The target is glutamine--fructose-6-phosphate transaminase (isomerizing) from Methanothrix.

Target sequence: MVGIIGYIGEEEAKPILLQGLKNLESMDYDSLGLATLSDRLFIAKSVGKLDGAIDDLLKEFEGNIGIAHTRRATHGHICVANAHPHTDCKNRVAIVHNGVIENHKELKEELLSRGHIFTSSTDSEVIAHLIEEGLKAGRSFIAACMDAFKRLQGCYALLVISPDARRLVAFRKDLPLVVGVAEGGIIFASDASVLLQWTPKMIYLQNNDVAVACKKELVLRNLIDGEEE

Starting nanobody, numbered sequentially along the chain as the target is: EVQLVESGGGLVQPGGSLTLSCAASGFTFRLNWMAWYRQAPGKKRELVAGILFEGIITYDDSVKGRFTISRDNAKNSVYLQMNSLRAEDTAVYYCARSEGFSWDSKPDVWGQGTLVTVSS

The two are predicted to dock like this:
């Protein structure tokens, strides 16, 4: 089982993400990672299961916004570099993703030609670099995310954070992603059972739904239906 | 265009019941926060109940336990079941929409309103 968890709210994200990772734990995952966000991104990844060694990696983690992931390799080797989260060239964007980006080779070739530097061999990393392109072009964080999502082909459930916006953006197509509305925060997971410890109030995102969350606000859109005329 | 059309208002005796309906068109209904507001003579327009999803519902304290908001996304409709009506529930009731959900969301689309009069 591969798992995603995210949080944005009034509490520190780290304890919530670690609890969610425990509840997402699967005998089959081979790596994990998390990011938290205050005035900057904090990122830690590890090969293997959640254990006490990760506590040393997390000592200085801060922030009320965060994402976490457990990976079973579907593309690329089992190594720390291929674990999620993935970032852009400037560590301005962090993403976690379940699924397959079928057009990743085409996207990566374009991004390499524009000077992007990749640190992993996964298909998922292209998402962070596509968002970086929008940010460099002067688009808002949300617009950069939406533009990047429209370029993806395949199946996905993903979460995005950035210090530039203090927002958490969620998007899915063909893979599950659930939003939990709790007192003091909004929690995201690939599995609704993980959310039950915090809230019974859940929104099951539909294909091409985009959720944009801040501390006390949630906006739902659909990538295809709600934007076009 | 975006439209909200209320129906179901009328005259009712204290203790009676009414069901208000709101038909929505011109937007992706399931993704929007929907609400009922009311405005009594000489008072400001105030939230009665709101709903984003079946599990995310808000009621004003004065109607809690007596009124029930619901929605039917297949019919693009939101409803307000009003039971145990009191004279102080007399008002024009408005259906409203907001793009986001928050504790202080302000609606961006309003219906024309439907009058509810509670009197003996």
């Amino acid at each position: 089982m591969v798992g995603i968890i995210g949080y944005i709210g009034e509490e520190e994200a780290k304890p919530i993400l670690l609890q969610g990772l425990k509840n997402l734990e699967s005998m089959d995952y081979d790596s994990l990672g998390l990011a938290t966000l205050s005035d900057r991104l904090f990122i830690a990844k590890s090969v293997g299961k959640l254990d006490g060694a990760i506590d040393d990696l997390l000592k200085e983690f801060e922030g009320n916004i965060g994402i976490a992931h457990t990976r079973r390799a579907t593309h690329g080797h089992i190594c720390v570099a291929n674990a999620h989260p993935h970032t852009d060239c400037k560590n301005r964007v962090a993403i976690v993703h379940n699924g397959v980006i079928e057009n990743h080779k085409e996207l990566k070739e374009e991004l390499l030609s524009r000077g992007h530097i990749f640190t992993s061999s996964t298909d998922s990393e292209v998402i962070a670099h596509l968002i970086e392109e929008g940010l460099k072009a002067g688009r808002s964080f949300i617009a950069a995310c939406m533009d990047a999502f429209k370029r993806l082909q395949g199946c996905y459930a993903l979460l995005v954070i950035s210090p530039d916006a203090r927002r958490l953006v969620a998007f899915r197509k063909d893979l599950p992603l659930v939003v939990g509305v709790a007192e003091g925060g909004i929690i995201f997971a690939s599995d609704a059972s993980v959310l039950l410890q915090w809230t019974p109030k859940m929104i099951y995102l539909q294909n091409n739904d985009v959720a944009v969350a801040c501390k006390k606000e949630l906006v739902l859109r659909n990538l295809i239906d709600g934007e076009e005329e | 265009e975006v439209q909200l059309v209320e129906s179901g208002g009328g005259l009712v005796q204290p203790g009676g019941s009414l069901t208000l309906s709101c038909a929505a068109s011109g937007f992706t209904f399931r993704l929007n926060w929907m609400a009922w507001y009311r405005q009594a003579p000489g008072k400001k327009r105030e939230l009665v109940a709101g709903i984003l999803f079946e599990g995310i519902i808000t009621y004003d304290d004065s109607v809690k336990g007596r009124f029930t908001i619901s929605r039917d996304n297949a019919k693009n409709s939101v409803y307000l079941q009003m039971n145990s009506l009191r004279a102080e529930d007399t008002a024009v009731y408005y259906c409203a929409r907001s793009e986001g959900f928050s504790w202080d969301s302000k609606p961006d689309v309003w219906g024309q309103g439907t009058l509810v009069t509670v009197s003996s």

All structures were predicted, and effects on binding were computed from the modelled interfaces rather than measured.

## Candidate 1: L31Y

The first candidate carried L31Y in the nanobody's CDR1, and it ranked lower than the starting design. L31 had rested against target residues L220, R221 and N222, a consecutive stretch of strand. With tyrosine there, the nanobody could not be placed reliably on the target, so the new contacts were unknown. A rigid ring may have been too bulky for the space that leucine occupied. The mutation was not kept.

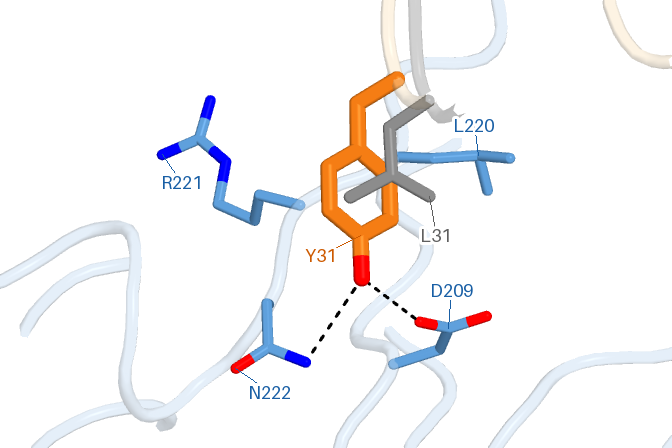
L31Y with target residues D209, L220, R221 and N222, showing the old side chain in gray, the new one in orange and the target's residues in blue. The close-ups each come from a single predicted structure, whose polar contacts are dashed; some don't hold up in repeat predictions, and the text doesn't count them.

## Candidate 2: E99Q

E99Q, in CDR3, left predicted affinity essentially unchanged. E99 had formed a salt bridge with target R221, whereas glutamine, similar in size but uncharged, only grazed target V219, L220 and E229. The bridge therefore seemed to contribute little, as can happen when charged groups are about as well satisfied by water as by each other. The starting design remained the best so far.

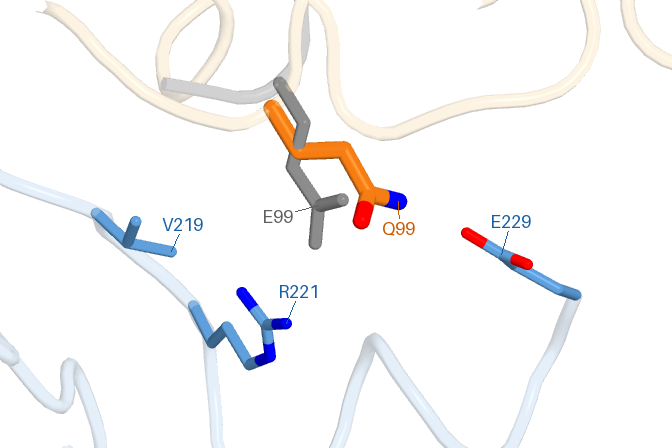
E99Q beside target residues V219, R221 and E229.

## Candidate 3: R30G

The predicted effect of R30G, in CDR1, was strongly negative. R30 had made a salt bridge with target D209 while lying against target Q206 and hydrogen bonding to it. Glycine has no side chain to do any of this, and the variant had no dependable binding orientation. Those interactions probably helped anchor the loop, although the added flexibility of glycine could also have hurt. R30 was retained.

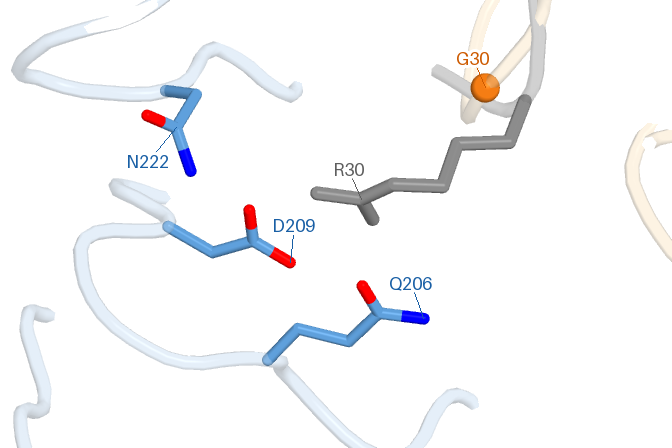
R30G laid onto the earlier design's pose, with target residues Q206, D209 and N222.

## Candidate 4: F101L

With F101L in CDR3, the modelled interface deteriorated. F101 had shared a backbone-to-backbone hydrogen bond with L218, in a strand of the target. Leucine has the same backbone groups, yet the variant's placement was uncertain, so that bond alone did not explain the result. The larger aromatic side chain may have helped seat the loop against the strand. The mutation was dropped.

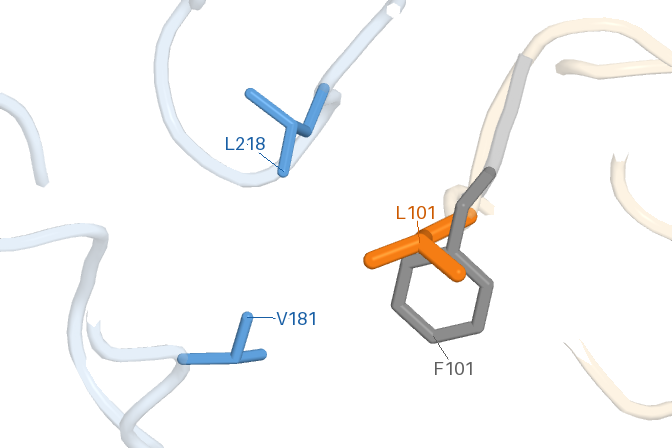
F101L near target residues V181 and L218.

## Candidate 5: L52Y and F101R

This candidate combined L52Y in CDR2 with F101R in CDR3 and ranked far lower than the starting design. L52 had made only glancing contact with target I203, and F101 had supplied the backbone bond to target L218. No trustworthy arrangement emerged for the new side chains. Extra bulk at position 52 or a charge near hydrophobic target residues at position 101 could have been responsible, but the effects could not be separated. Neither mutation was kept.

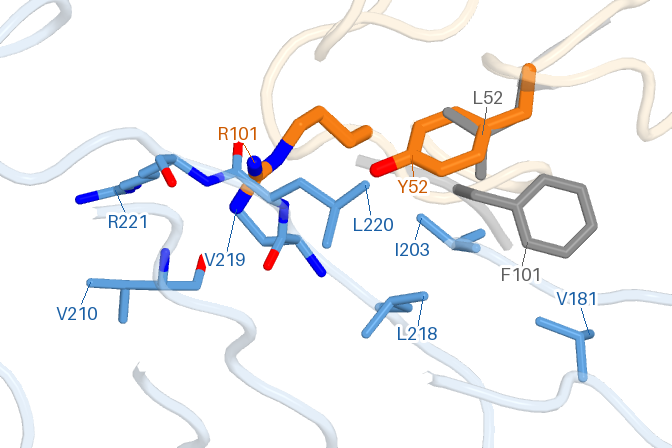
L52Y and F101R laid onto the earlier design's pose, with target residues including V181, I203, L218 and L220.

## Candidate 6: L31D and F101H

Predicted affinity was much lower when L31D in CDR1 was paired with F101H in CDR3. The original residues had both engaged the same target strand, L31 along L220 to N222 and F101 at L218, and the variant's complex was too uncertain to interpret. Aspartate may have been repelled by nearby target D209, while histidine offered a smaller, more polar ring than phenylalanine. Either or both could have caused the loss, and both were discarded.

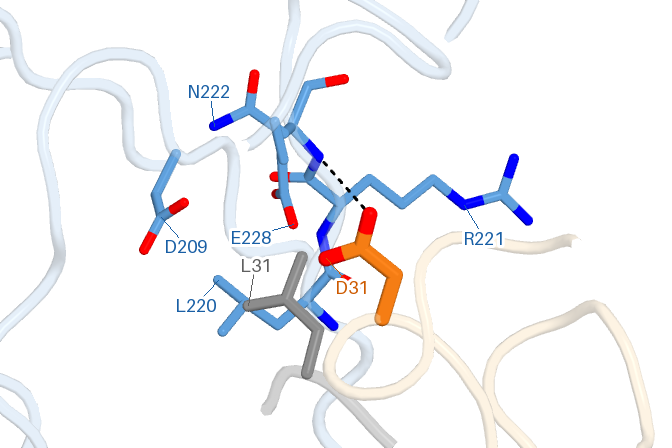
L31D among target residues D209, L220, R221, N222 and E228.

## Candidate 7: L31F

L31F, made alone in CDR1, had a negative predicted effect. Leucine's fit against target L220, R221 and N222 gave way to a poorly defined complex. Because phenylalanine lacks the hydroxyl of tyrosine and still fared badly, the ring's size or shape was the likelier problem in both cases. Hydrophobicity alone did not appear sufficient, and the starting design stayed in place.

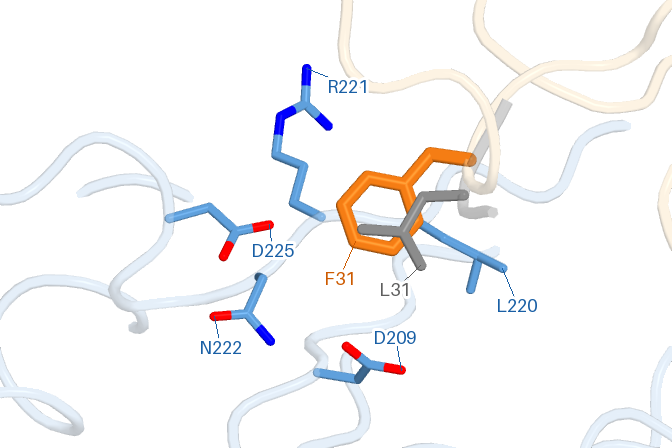
L31F with target residues D209, L220, R221, N222 and D225.

## Candidate 8: I56V

The CDR2 mutation I56V ranked about level with the starting design. I56 had lain against target V181, K201 and I203. Valine, shorter by one carbon, kept V181 and K201 but lost I203, while nanobody W103 came into contact with target V181. The loss and gain may have offset each other, or both may have been minor. With no clear advantage for valine, I56 stayed.

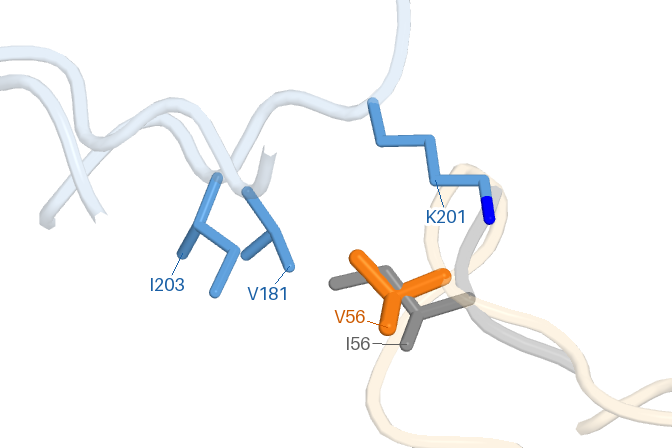
I56V beside target residues V181, K201 and I203.

## Candidate 9: G100R

The modelled interface improved with G100R in CDR3. Glycine had merely brushed target L218 and V219, whereas arginine formed a salt bridge with target E217 and leaned on V219. Alternate side chains of a strand point the same way, so this patch plausibly suited a residue with both a positive tip and a long hydrocarbon stem.

Elsewhere, nanobody F53 gained contact with target L220 and nanobody W103 with target V181, although R30 lost its hydrogen bond to target Q206. The G100R variant became the best design so far.

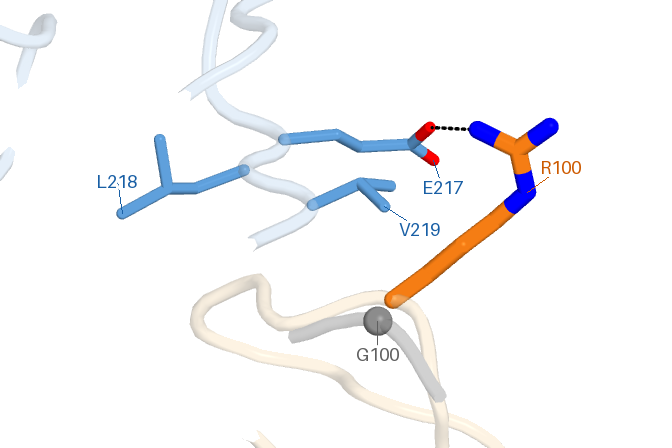
G100R with target residues E217, L218 and V219.

## Candidate 10: L31Y with R100 present

L31Y was made again in CDR1, now on the design carrying G100R, and ranked far lower than that design. This time its contacts could be read. Tyrosine kept leucine's contacts with target L220, R221 and N222, reached target D209, and hydrogen bonded to D209 and N222.

These contacts did not account for the drop. The ring may have crowded the site or disturbed the pairing of nanobody R30 with target D209. Added contacts were thus no guarantee of a better design, and L31 was retained.

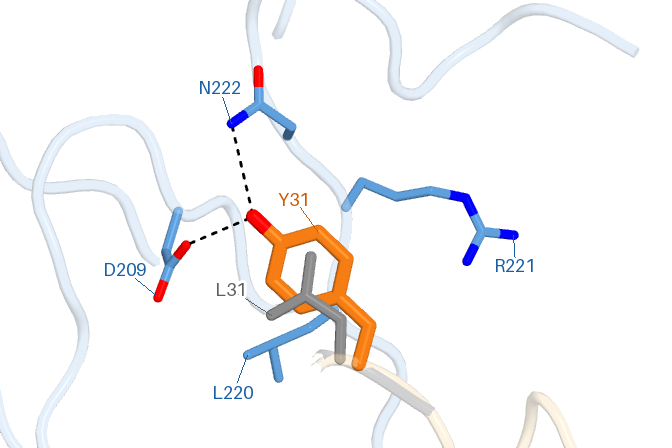
L31Y alongside target residues D209, L220, R221 and N222.

## Candidate 11: F53N

Predicted affinity was higher after F53N in CDR2. Phenylalanine had pressed against target I203 and L220, and asparagine exchanged those hydrophobic contacts for a hydrogen bond to the backbone of target M202. A small amide can satisfy an exposed backbone group on a strand, which may have suited this spot better than a large ring. F53N was carried forward with G100R.

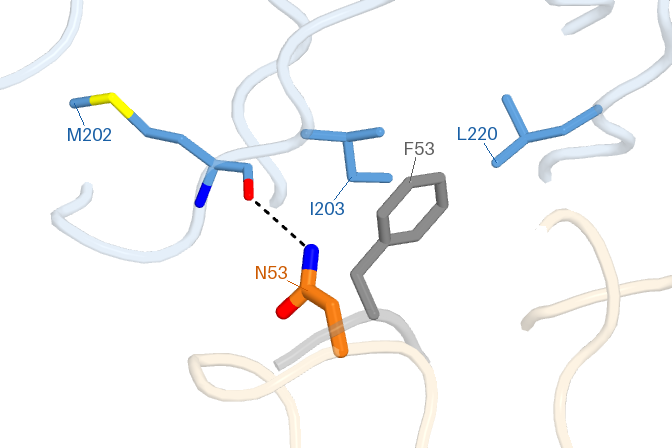
F53N near target residues M202, I203 and L220.

## Candidate 12: R30H

R30H in CDR1 made the modelled interface deteriorate sharply. In the best design so far, R30 still touched target Q206 and formed its salt bridge with target D209, but with histidine the nanobody's position became unclear. Histidine is shorter and mostly uncharged at neutral pH. Together with the glycine result, this suggested that the site depended on arginine's reach and charge, and the mutation was rejected.

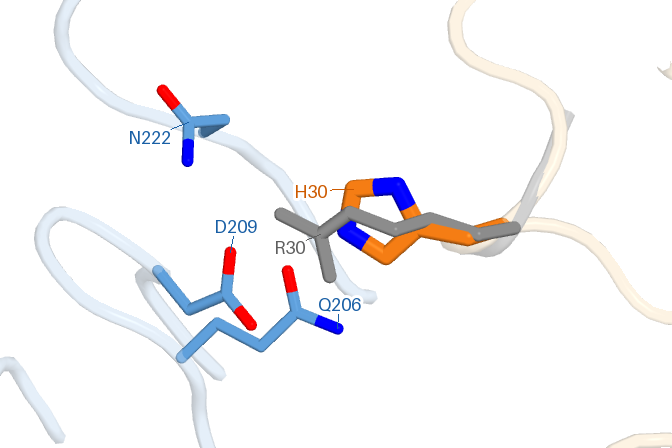
R30H with target residues Q206, D209 and N222.

## Candidate 13: L31F and R100S

Together, L31F in CDR1 and R100S in CDR3 had a large negative predicted effect. Phenylalanine met target L220, R221 and N222, just as leucine had. Serine still touched target E217, but a hydrogen bond replaced the salt bridge and the contact with target V219 disappeared. In CDR1, T28 also lost a hydrogen bond to target D225, and R30 lost contact with target Q206.

The ring may have displaced its loop while serine weakened the hold of CDR3, though their shares of the loss were unknown. Neither mutation was carried forward.

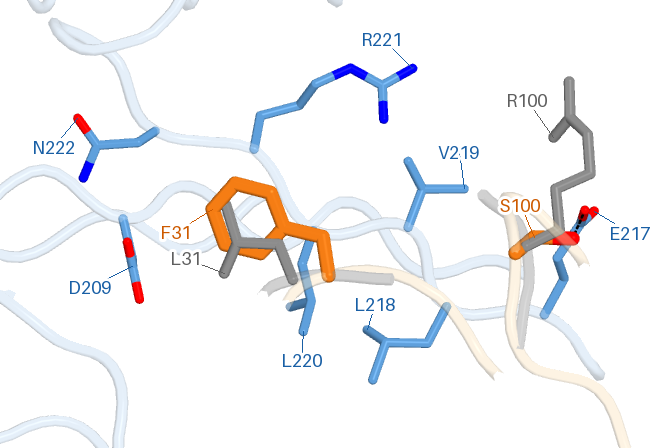
L31F and R100S with target residues D209 and E217 through N222.

## Candidate 14: F101W

The candidate with F101W in CDR3 ranked higher than the best design so far. By this stage F101 lay against target V181 as well as making its backbone bond to target L218, and tryptophan preserved both interactions. The unchanged partners left the gain unexplained, but a broader ring may have covered the hydrophobic surface more fully. That reading also fitted the poorer result with leucine and, less directly, the pairs containing arginine or histidine. F101W joined G100R and F53N.

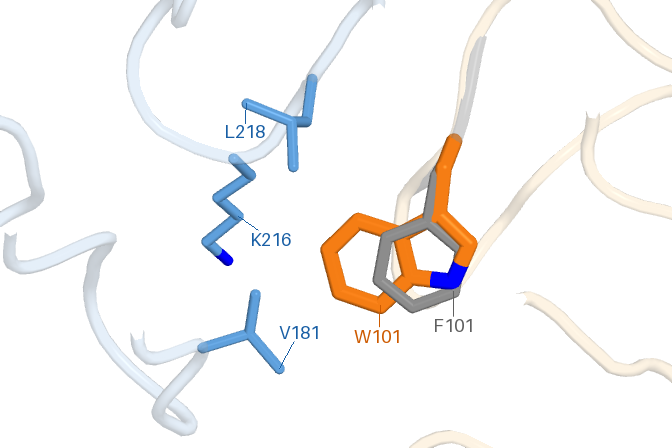
F101W beside target residues V181, K216 and L218.

## Candidate 15: G55A and W103Y

G55A in CDR2 and W103Y in CDR3 were introduced together, and their predicted effect was positive. G55 had skimmed target K201, and alanine made similarly faint contact with target P200, K201 and M202. W103 had rested on target V181 and K201 and hydrogen bonded to the backbone of target A182, whereas tyrosine kept only the V181 contact. Meanwhile, nanobody R30 regained its hydrogen bond to target Q206.

The local contacts offered no clear reason for the gain. Alanine may have stiffened CDR2, or the smaller ring may have let the nanobody settle differently, but neither mutation was tested alone. Both were kept.

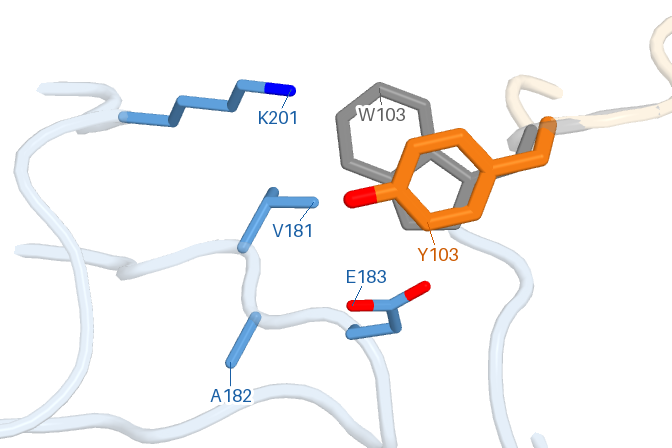
W103Y with target residues V181, A182, E183 and K201.

## The final design and what the target favors

The best design overall was candidate 15, which carried F53N, G55A, G100R, F101W and W103Y. It ranked far higher than the starting design, and its interface was predicted with confidence.

Final sequence: EVQLVESGGGLVQPGGSLTLSCAASGFTFRLNWMAWYRQAPGKKRELVAGILNEAIITYDDSVKGRFTISRDNAKNSVYLQMNSLRAEDTAVYYCARSERWSYDSKPDVWGQGTLVTVSS

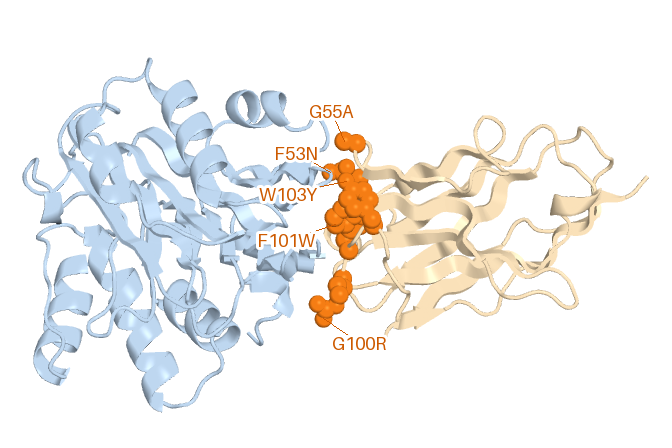
The whole final complex, with the target in pale blue, the nanobody in pale orange and the side chains that differ from the start as orange spheres.

The predictions favored a binder that met the target's hydrophobic strand residues with well-fitted side chains and two of its acidic residues with arginine. In CDR1, this meant R30 against target D209 and Q206, and leucine at position 31 against target L220 to N222. In CDR3, it meant R100 across target E217 and V219, and a large aromatic residue at position 101, preferably tryptophan, on target V181 with its backbone bonded to target L218. Nanobody S102 and Y103 added contacts with target E217 and V181, respectively.

In CDR2, the models favored a small polar residue, N53, bonded to the backbone of target M202. The aliphatic L52 and I56 flanked it and met target I203, although valine was tolerated at position 56. A55 and Y103 were supported only as a pair, and the charge at nanobody position 99 appeared dispensable.

The changes to avoid, by these predictions, were losing the long positive side chain at position 30, putting an aromatic ring at position 31, and shrinking position 101 to leucine. L31D, L52Y, R100S, F101R and F101H were also suspect, with the caution that each was seen only alongside another mutation.